# Binder notes: the Tyr22 face of a bacterial RecJ OB domain

Tyr22 was the most distinctive residue of this site: an aromatic ring carrying a polar hydroxyl, set on a helix of the target. Leu19 and Leu23 sat on the same helix, with His25 and Ala26 at its far end. Around this greasy patch lay charge, from Glu14, Glu18 and Arg21, and beside it ran strand residues Leu8, Glu9, Leu10 and Phe38. Loops added Asp7, Phe29, Gly32, Asn33 and Pro36. The target was a RecJ OB domain-containing protein from bacteria, and the binder was a minibinder of 94 residues. Structures and changes in binding alike were computed, never measured.

Target sequence: MPELRIDLELGVGEITAELVRYLAHAGPFGIGNPTPVFALRGVRAGAVRAVGREASHLKLRLRDGDAQIDAIGFRMADSHGPVARGGEPLDAAVHLQEDQWNGRRRIQARLVDLRPAG

Starting binder, the template for round 1: MSQEEKVKRAKEVQKKLLEEIKDILKNPKLKKLVDDYAKAIAKAKTLEELLEALNKHRDKLEEISKGGDKEVKREVRRFLIVMLAFKIMIQSMR

Modelled complex:
Amino acid sequence: MPELRIDLELGVGEITAELVRYLAHAGPFGIGNPTPVFALRGVRAGAVRAVGREASHLKLRLRDGDAQIDAIGFRMADSHGPVARGGEPLDAAVHLQEDQWNGRRRIQARLVDLRPAG
Amino acid sequence: MSQEEKVKRAKEVQKKLLEEIKDILKNPKLKKLVDDYAKAIAKAKTLEELLEALNKHRDKLEEISKGGDKEVKREVRRFLIVMLAFKIMIQSMR
């Protein structure tokens, strides 16, 4: 399996709007300037749902102690739904982004990968 | 953008972010490291020198983290995030 480049490991409680603002200074991201990938290790998933057209996207909440973050994995509902619902600790590789929904700004994780912890 | 303009912009962004995190950090060793790093950034004249300053001070930061408790490690991660953003910015300018 190809190795995924991890730029930094974070606790979920360290993910803030301030972090995303700091990262914006490094943008725009694209070819030649890849979006940073963060590892969230040993987290648990809750509120797991398939969403979007044909229920193809995986929406969930990642928890790390008292901290949590909403996450979405595009077209990952079938491939990663079972592992997300399994109840075991997980390692998540994510991009961090600000989401505007219903007039509010929130930090959301975009899943790059989701695997059993360890 | 010229090399000189790139260095100037990079310095301005990093300086601002360092000032912001210094107000948040509680650990005296980390506050001192912010100052030392800011001084090194200010003296750099090229993008390569900026990266060298970053790498040197990141190594010191990781050393402090290794000997620190949970709160120190959390503060180190905040500092590392500022350095990561800077590294990515410098690399995109090269």
């Amino acid at each position: 399996m190809p190795e995924l480049r991890i730029d930094l490991e974070l606790g979920v409680g360290e993910i803030t709007a301030e972090l995303v603002r700091y990262l914006a200074h490094a943008g725009p991201f694209g070819i030649g300037n890849p979006t940073p990938v963060f590892a969230l290790r040993g987290v648990r998933a809750g509120a797991v749902r398939a969403v979007g057209r044909e229920a193809s996207h995986l929406k969930l909440r990642l928890r790390d102690g008292d901290a949590q973050i909403d996450a979405i994995g595009f077209r990952m509902a079938d491939s990663h739904g079972p592992v997300a619902r399994g109840g075991e600790p997980l390692d998540a590789a994510v991009h961090l982004q600000e989401d505007q929904w219903n007039g509010r700004r929130r930090i959301q994780a975009r899943l790059v990968d989701l695997r059993p912890a360890g | 953008m010229s090399q000189e303009e790139k260095v100037k912009r990079a310095k301005e962004v990093q300086k601002k972010l360092l000032e912001e995190i210094k107000d948040i950090l509680k650990n005296p060793k980390l506050k001192k490291l912010v100052d030392d790093y800011a001084k090194a950034i200010a003296k750099a004249k090229t993008l390569e020198e900026l990266l060298e300053a970053l790498n040197k001070h990141r190594d010191k930061l990781e050393e402090i983290s290794k000997g620190g408790d949970k709160e120190v490690k959390r503060e180190v991660r905040r500092f590392l995030i500022v350095m990561l953003a800077f590294k990515i910015m410098i690399q995109s300018m090269r």

The starting binder had no reliably predicted placement on the target, so its contacts could not be read with any trust. Each round tried one replacement on the template of the moment.

1. Round 1 was Met89 to Trp, on the binder's helix 4. Predicted binding was reduced, and the template stayed as it was. Neither methionine nor tryptophan came with a dependable placement, so no contact could be said to have been won or lost. Tryptophan is much the bulkier and more rigid of the two, and that size may have been hard to accommodate, but the models could not show where.

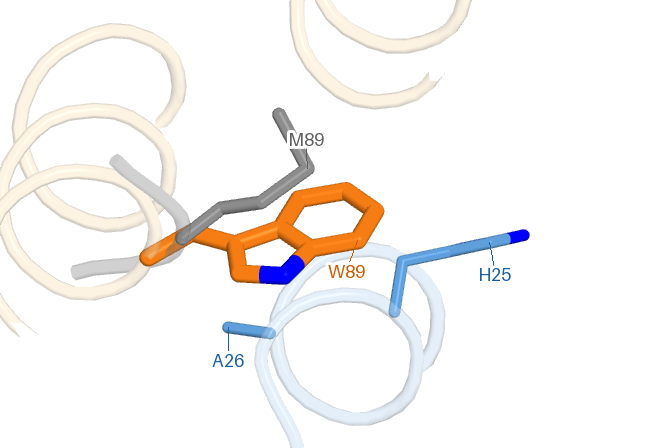
Met89 to Trp on the binder, old side chain in gray and new one in orange, with target residues His25 and Ala26 in blue. These views use one predicted model apiece and draw its polar contacts as dashes; the discussion ignores those that don't recur across predictions.

2. In round 2 the replacement was Glu20 to Gly, on helix 1 of the binder. It left predicted binding reduced, and the template was kept. Glycine removed the whole side chain, and with it a negative charge. It also tends to loosen a helix, which is one possible reason for the drop. With both versions placed unreliably, the contacts could not settle the matter.

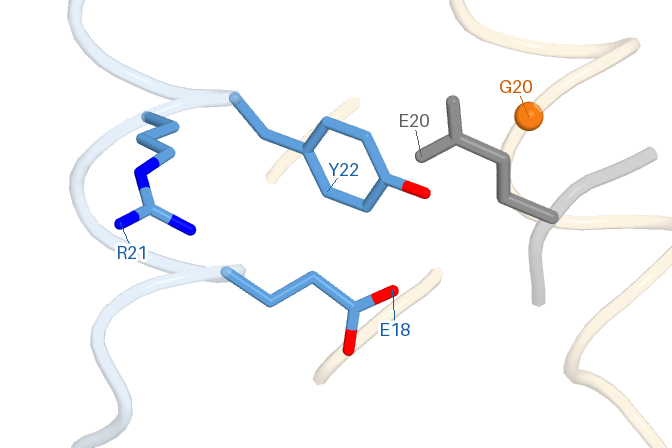
Glu20 to Gly on the binder, with target residues Glu18, Arg21 and Tyr22.

3. Round 3 took Ile21 to Trp, one position further along helix 1. Predicted binding was reduced again, so isoleucine remained in the template. The change swapped a medium-sized greasy side chain for a large aromatic one. Excess bulk is a plausible cause, though the position of either side chain against the target was too uncertain to confirm it.

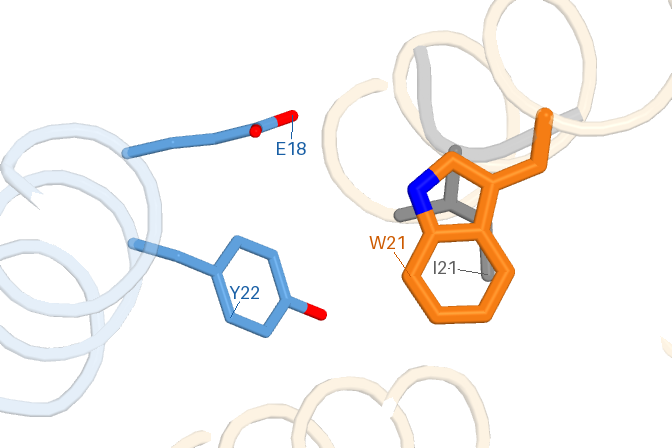
Ile21 to Trp on the binder, with target residues Glu18 and Tyr22.

4. The replacement in round 4 was Leu80 to Met, on helix 4. Predicted binding was essentially unchanged, and the template kept its leucine. Both side chains are greasy and similar in size, which fits a neutral result. No trustworthy contacts were available for either one.

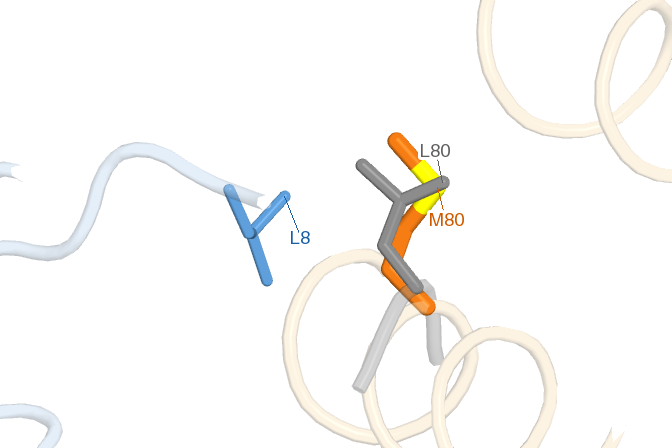
Leu80 to Met on the binder, with target residue Leu8.

5. Round 5 replaced Ile81 with Val, next along helix 4. Predicted binding was greatly improved, and Val81 was carried forward in the new template. Before the change, the model offered no dependable contacts for residue 81. Afterward, the complex was placed with confidence, and Val81 lay against the target's Leu19, Tyr22 and Leu23. Valine is greasy like isoleucine but slightly smaller, so it may have fitted this patch more easily. Why so small a trim had so large an effect was not clear from the contacts.

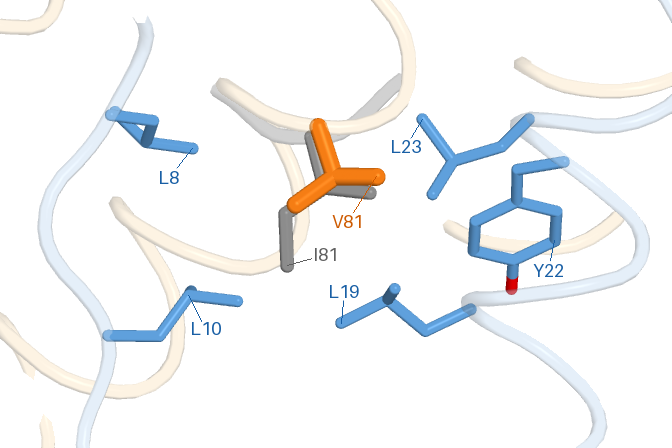
Ile81 to Val on the binder, with target residues Leu8, Leu10, Leu19, Tyr22 and Leu23.

6. Round 6 was Leu17 to Glu, on helix 1. Predicted binding was greatly reduced, and the template held on to leucine. Leu17 had rested against the target's Tyr22 and His25. With glutamate there, the confident placement was lost. The likely reason is that a charged side chain made a poor substitute for a greasy one in this contact.

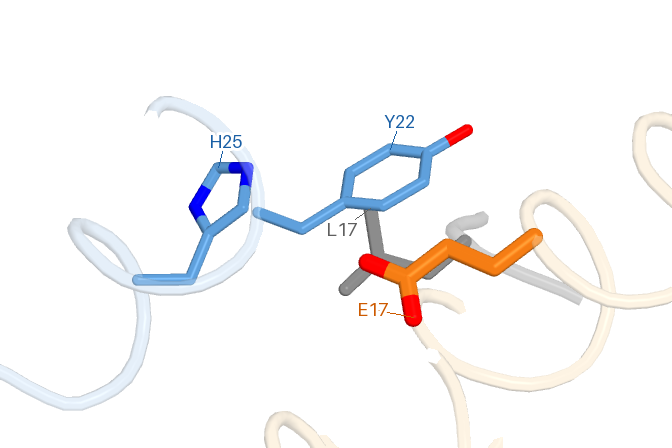
Leu17 to Glu on the binder, with target residues Tyr22 and His25.

7. In round 7, Arg77 to Lys on helix 4, predicted binding was improved, and Lys77 joined Val81 in the template. Arg77 had formed a salt bridge with the target's Glu14 and touched Leu10. Lysine kept the salt bridge, gave up Leu10, and gained a hydrogen bond to the backbone of Glu9. Elsewhere, the binder's Arg78 picked up a salt bridge with Glu18 and Leu84 a contact with Leu23, while Arg74 lost its contact with Glu14. The positive charge was preserved, so the gain probably came from these rearranged contacts, though their separate shares could not be told apart.

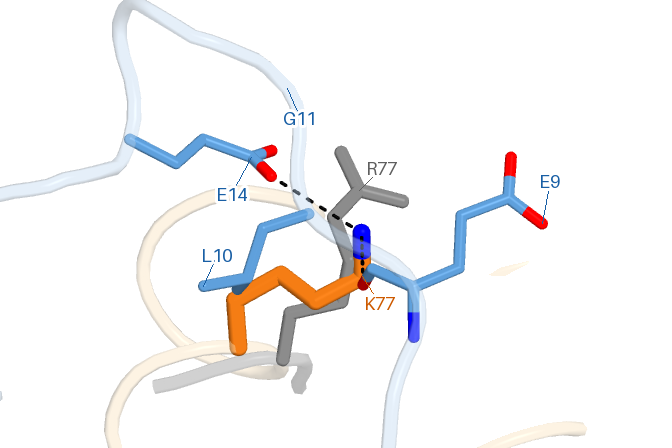
Arg77 to Lys on the binder, with target residues Glu9, Leu10, Gly11 and Glu14.

8. Round 8 returned to helix 1 with Leu17 to Ala. Predicted binding was greatly reduced, and leucine stayed in the template. The old side chain touched Tyr22 and His25 of the target; with alanine, no reliable placement was left. Alanine is uncharged, so charge could not be the cause here. It is much smaller than leucine, and the loss of greasy bulk is the likelier explanation.

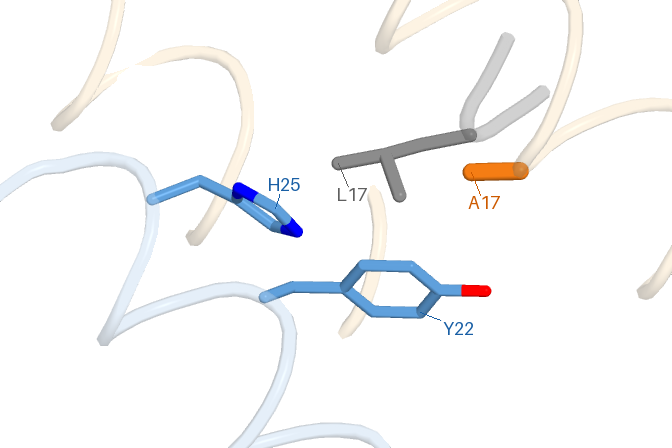
Leu17 to Ala on the binder, with target residues Tyr22 and His25.

9. Round 9 tried Met89 to Ile, near the end of helix 4. Predicted binding was roughly unchanged, and the template retained methionine. Both side chains met the target's His25 and Ala26. They are alike in greasiness and not far apart in size, so it is reasonable that either would serve.

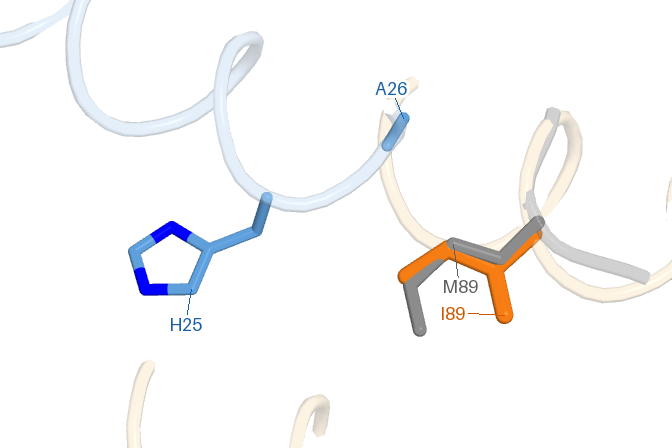
Met89 to Ile on the binder, with target residues His25 and Ala26.

10. The replacement in round 10 was Val81 to Tyr. It left predicted binding greatly reduced, and valine was kept. Val81 had nestled against Leu19, Tyr22 and Leu23. Tyrosine still reached Leu19 and Tyr22, and added Thr16 and Glu18, but lost Leu23, and the whole binder shifted on the target. In that shift Lys77 gave up both its salt bridge with Glu14 and its hydrogen bond to the backbone of Glu9, and Ile21 came away from Tyr22. New contacts appeared too: Arg9 made a hydrogen bond to the backbone of Gly27, and Leu84 touched Leu8 and Leu19. The larger ring probably could not fit without displacing its neighbors.

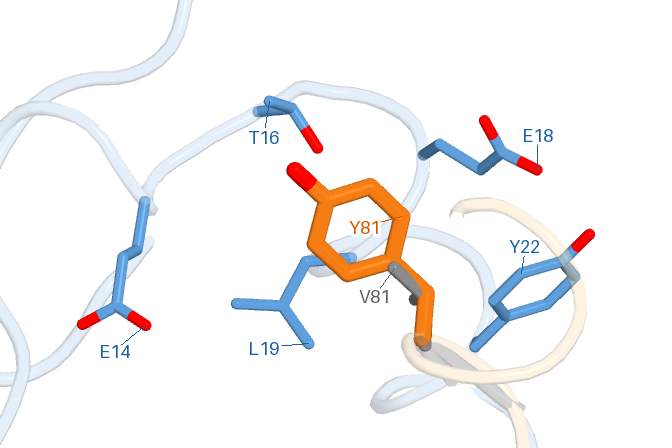
Val81 to Tyr on the binder, with the old binder laid onto the new pose and target residues Glu14, Thr16, Glu18, Leu19 and Tyr22.

11. Round 11 was Arg78 to Tyr, on helix 4. Predicted binding was greatly reduced, so arginine remained. Arg78 had paired its positive charge with the target's Glu18. Tyrosine instead formed a hydrogen bond to Thr16 and lay against Tyr22, while Val81 lost Tyr22 and Met89 lost Ala26. An uncharged ring could not replace the salt bridge, which may explain much of the fall.

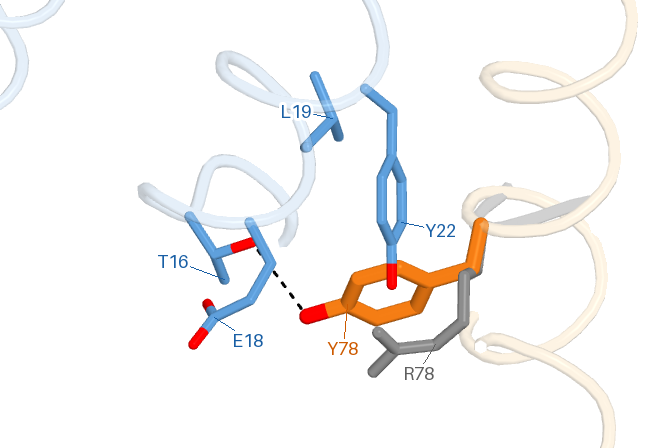
Arg78 to Tyr on the binder, with target residues Thr16, Glu18, Leu19 and Tyr22.

12. For round 12 the replacement was Leu84 to Val, also on helix 4. Predicted binding was greatly reduced, and the template was not altered. Leu84 had filled a spot beside the target's Asp7, Leu23 and Phe38. The valine version had no dependable placement at all. Valine is just as greasy in kind but shorter, so it perhaps left this spot underfilled.

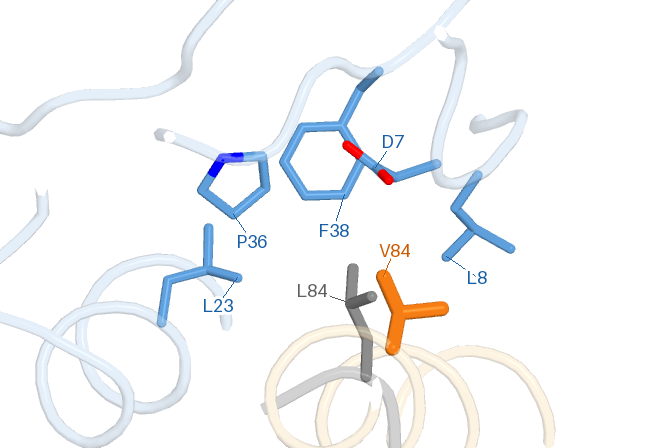
Leu84 to Val on the binder, with target residues Asp7, Leu8, Leu23, Pro36 and Phe38.

13. Round 13 went back to helix 1 with Glu20 to Ser. Predicted binding was greatly reduced, and glutamate stayed. Glu20 had made a salt bridge with the target's Arg21. Serine, small and uncharged, made a hydrogen bond to Tyr22 instead. The lost charge pairing is the probable reason, and the new hydrogen bond evidently did not make up for it in the prediction.

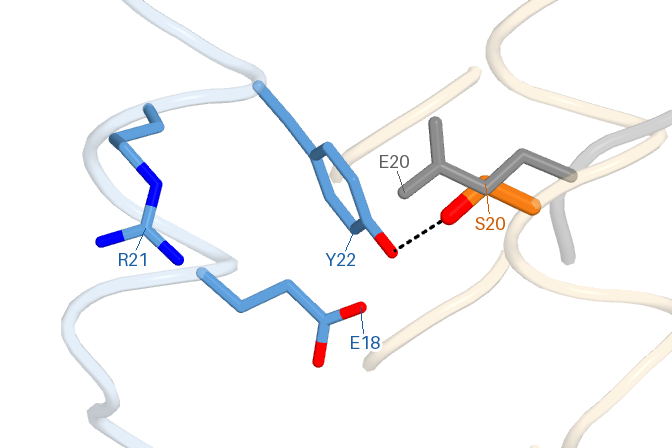
Glu20 to Ser on the binder, with target residues Glu18, Arg21 and Tyr22.

14. Round 14 took Ala85 to Leu, on helix 4. Predicted binding was greatly reduced, and alanine was retained. Ala85 had only grazed Tyr22, Leu23 and Ala26 of the target. With leucine, the model no longer settled on a clear placement. Such light contact suggests little spare room, and the added bulk was likely too much for it.

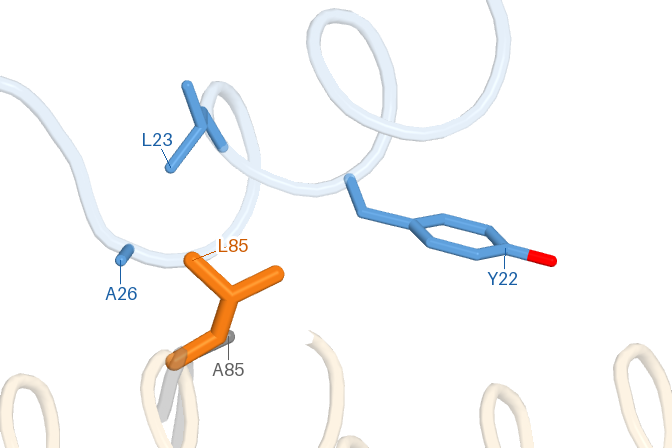
Ala85 to Leu on the binder, with target residues Tyr22, Leu23 and Ala26.

15. In round 15, Val81 to Ile restored the starting residue at this position, now alongside Lys77. Predicted binding was reduced, and valine was kept. Isoleucine held all three of valine's contacts, Leu19, Tyr22 and Leu23, and added Leu8. The contact list therefore did not explain the loss. Isoleucine's slightly larger size may have cost something that such a list does not show.

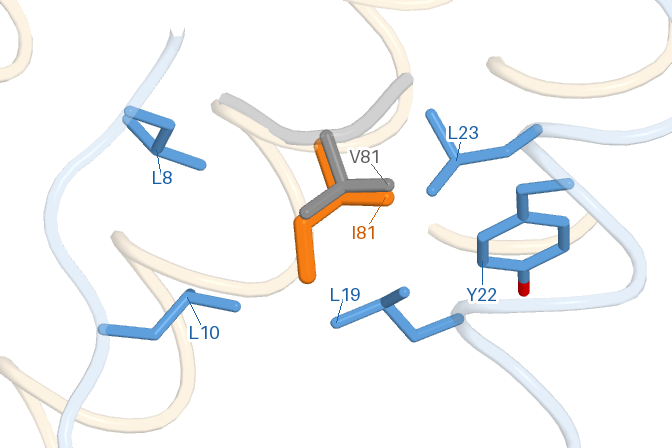
Val81 to Ile on the binder, with target residues Leu8, Leu10, Leu19, Tyr22 and Leu23.

16. Round 16 was Leu84 to Phe. Predicted binding was greatly reduced, and leucine kept its place. The contacts with Asp7, Leu23 and Phe38 gave way to a model without a credible placement. Phenylalanine is greasy too, but bulkier and flat, so its size or shape probably suited the spot poorly.

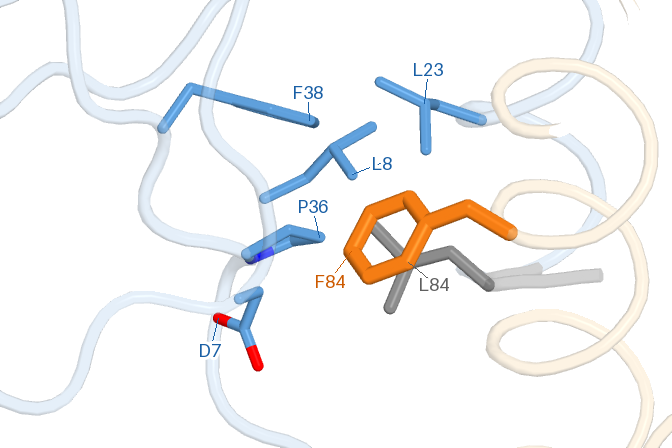
Leu84 to Phe on the binder, with target residues Asp7, Leu8, Leu23, Pro36 and Phe38.

17. Round 17 replaced Ile88 with Tyr, on helix 4. Predicted binding was greatly reduced, and the template kept isoleucine. Ile88 had touched the target's Ala26 and Pro36. Tyrosine kept both, added contacts with Asp7 and Phe29, and formed a hydrogen bond to Asp7. Meanwhile Leu84 lost Leu23 and Met89 lost Ala26. The bigger ring perhaps gained its own contacts at the expense of its neighbors'.

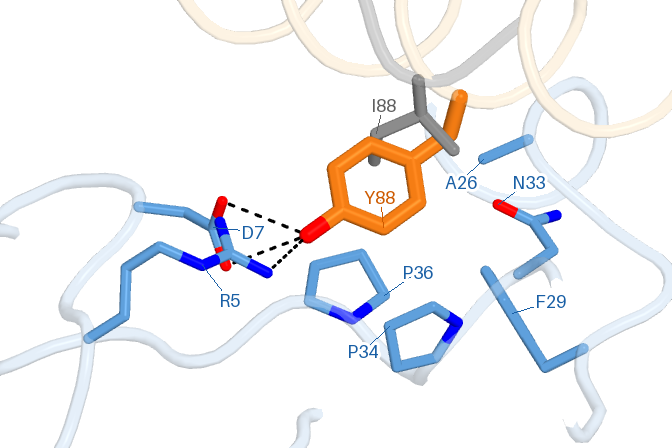
Ile88 to Tyr on the binder, with target residues Arg5, Asp7, Ala26, Phe29, Asn33, Pro34 and Pro36.

18. The replacement in round 18 was Ser92 to Tyr, close to the end of helix 4. Predicted binding was about unchanged, and serine stayed. Ser92 had made only slight contact with the target's Gly32 and Asn33. Tyrosine formed a hydrogen bond to Arg5 and rested on Pro34, yet these additions brought no predicted benefit. The contacts alone did not say why.

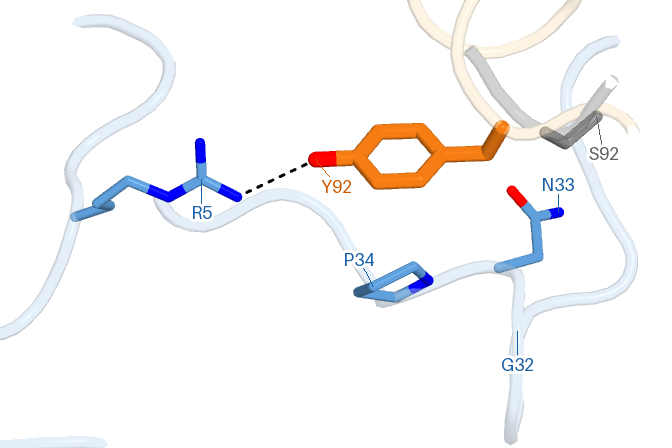
Ser92 to Tyr on the binder, with target residues Arg5, Gly32, Asn33 and Pro34.

19. Round 19 tried Ala85 to Met. Predicted binding was greatly reduced, and alanine remained in the template. The light touch on Tyr22, Leu23 and Ala26 was replaced by an unresolved placement. Methionine is flexible, but still far larger than alanine, so lack of room is again the likely reason.

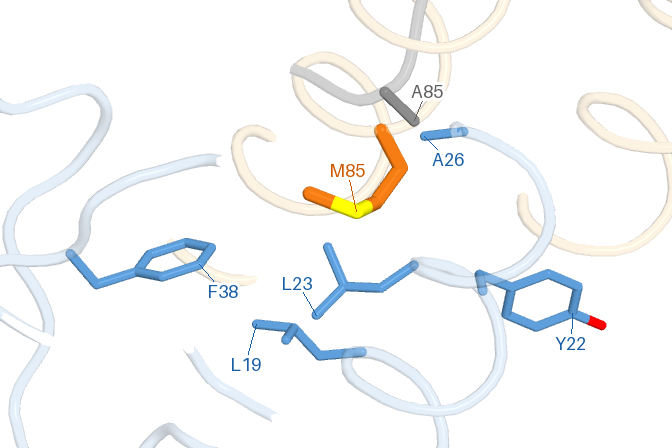
Ala85 to Met on the binder, with target residues Leu19, Tyr22, Leu23, Ala26 and Phe38.

The overall best was the template from round 7, the starting binder with Ile81 to Val and Arg77 to Lys. Its predicted binding was greatly improved over the start, and its modelled interface was confident.

Final binder: MSQEEKVKRAKEVQKKLLEEIKDILKNPKLKKLVDDYAKAIAKAKTLEELLEALNKHRDKLEEISKGGDKEVKREVKRFLVVMLAFKIMIQSMR

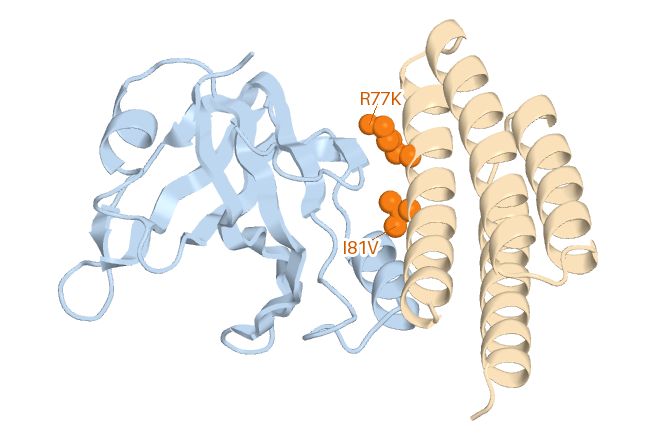
The whole final complex, target in pale blue and binder in pale orange, with the side chains that differ from the start, Lys77 and Val81, as orange spheres.

## What this target wanted from a binder

The predictions favored a greasy core from two binder helices, closed around Tyr22 and edged by matched charges. On helix 1, position 17 called for leucine against Tyr22 and His25; both a charged and a much smaller side chain were costly. On helix 4, position 81 favored valine over isoleucine and tyrosine, and position 84 favored leucine over both valine and phenylalanine. Position 85 was best left as alanine, since both larger side chains tried there were poorly tolerated. Position 88 favored isoleucine over tyrosine.

Charge mattered at the rim. Position 20 favored a negative side chain facing the target's Arg21, and position 78 a positive one facing Glu18. At position 77, lysine was preferred to arginine, although both paired with Glu14.

Some positions were more forgiving. Methionine and isoleucine were about equal at 89, as were serine and tyrosine at 92. Leucine and methionine also matched at 80, but that comparison, like the poor results for tryptophan at 21 and 89, was made before the binder had a reliable placement, and so deserves less weight.

The main things to avoid were large aromatic rings within the helix 4 contact surface, extra bulk at 85, and the loss of a charge that already had a partner. New contacts were no guarantee: several replacements gained some and were still predicted to bind less well.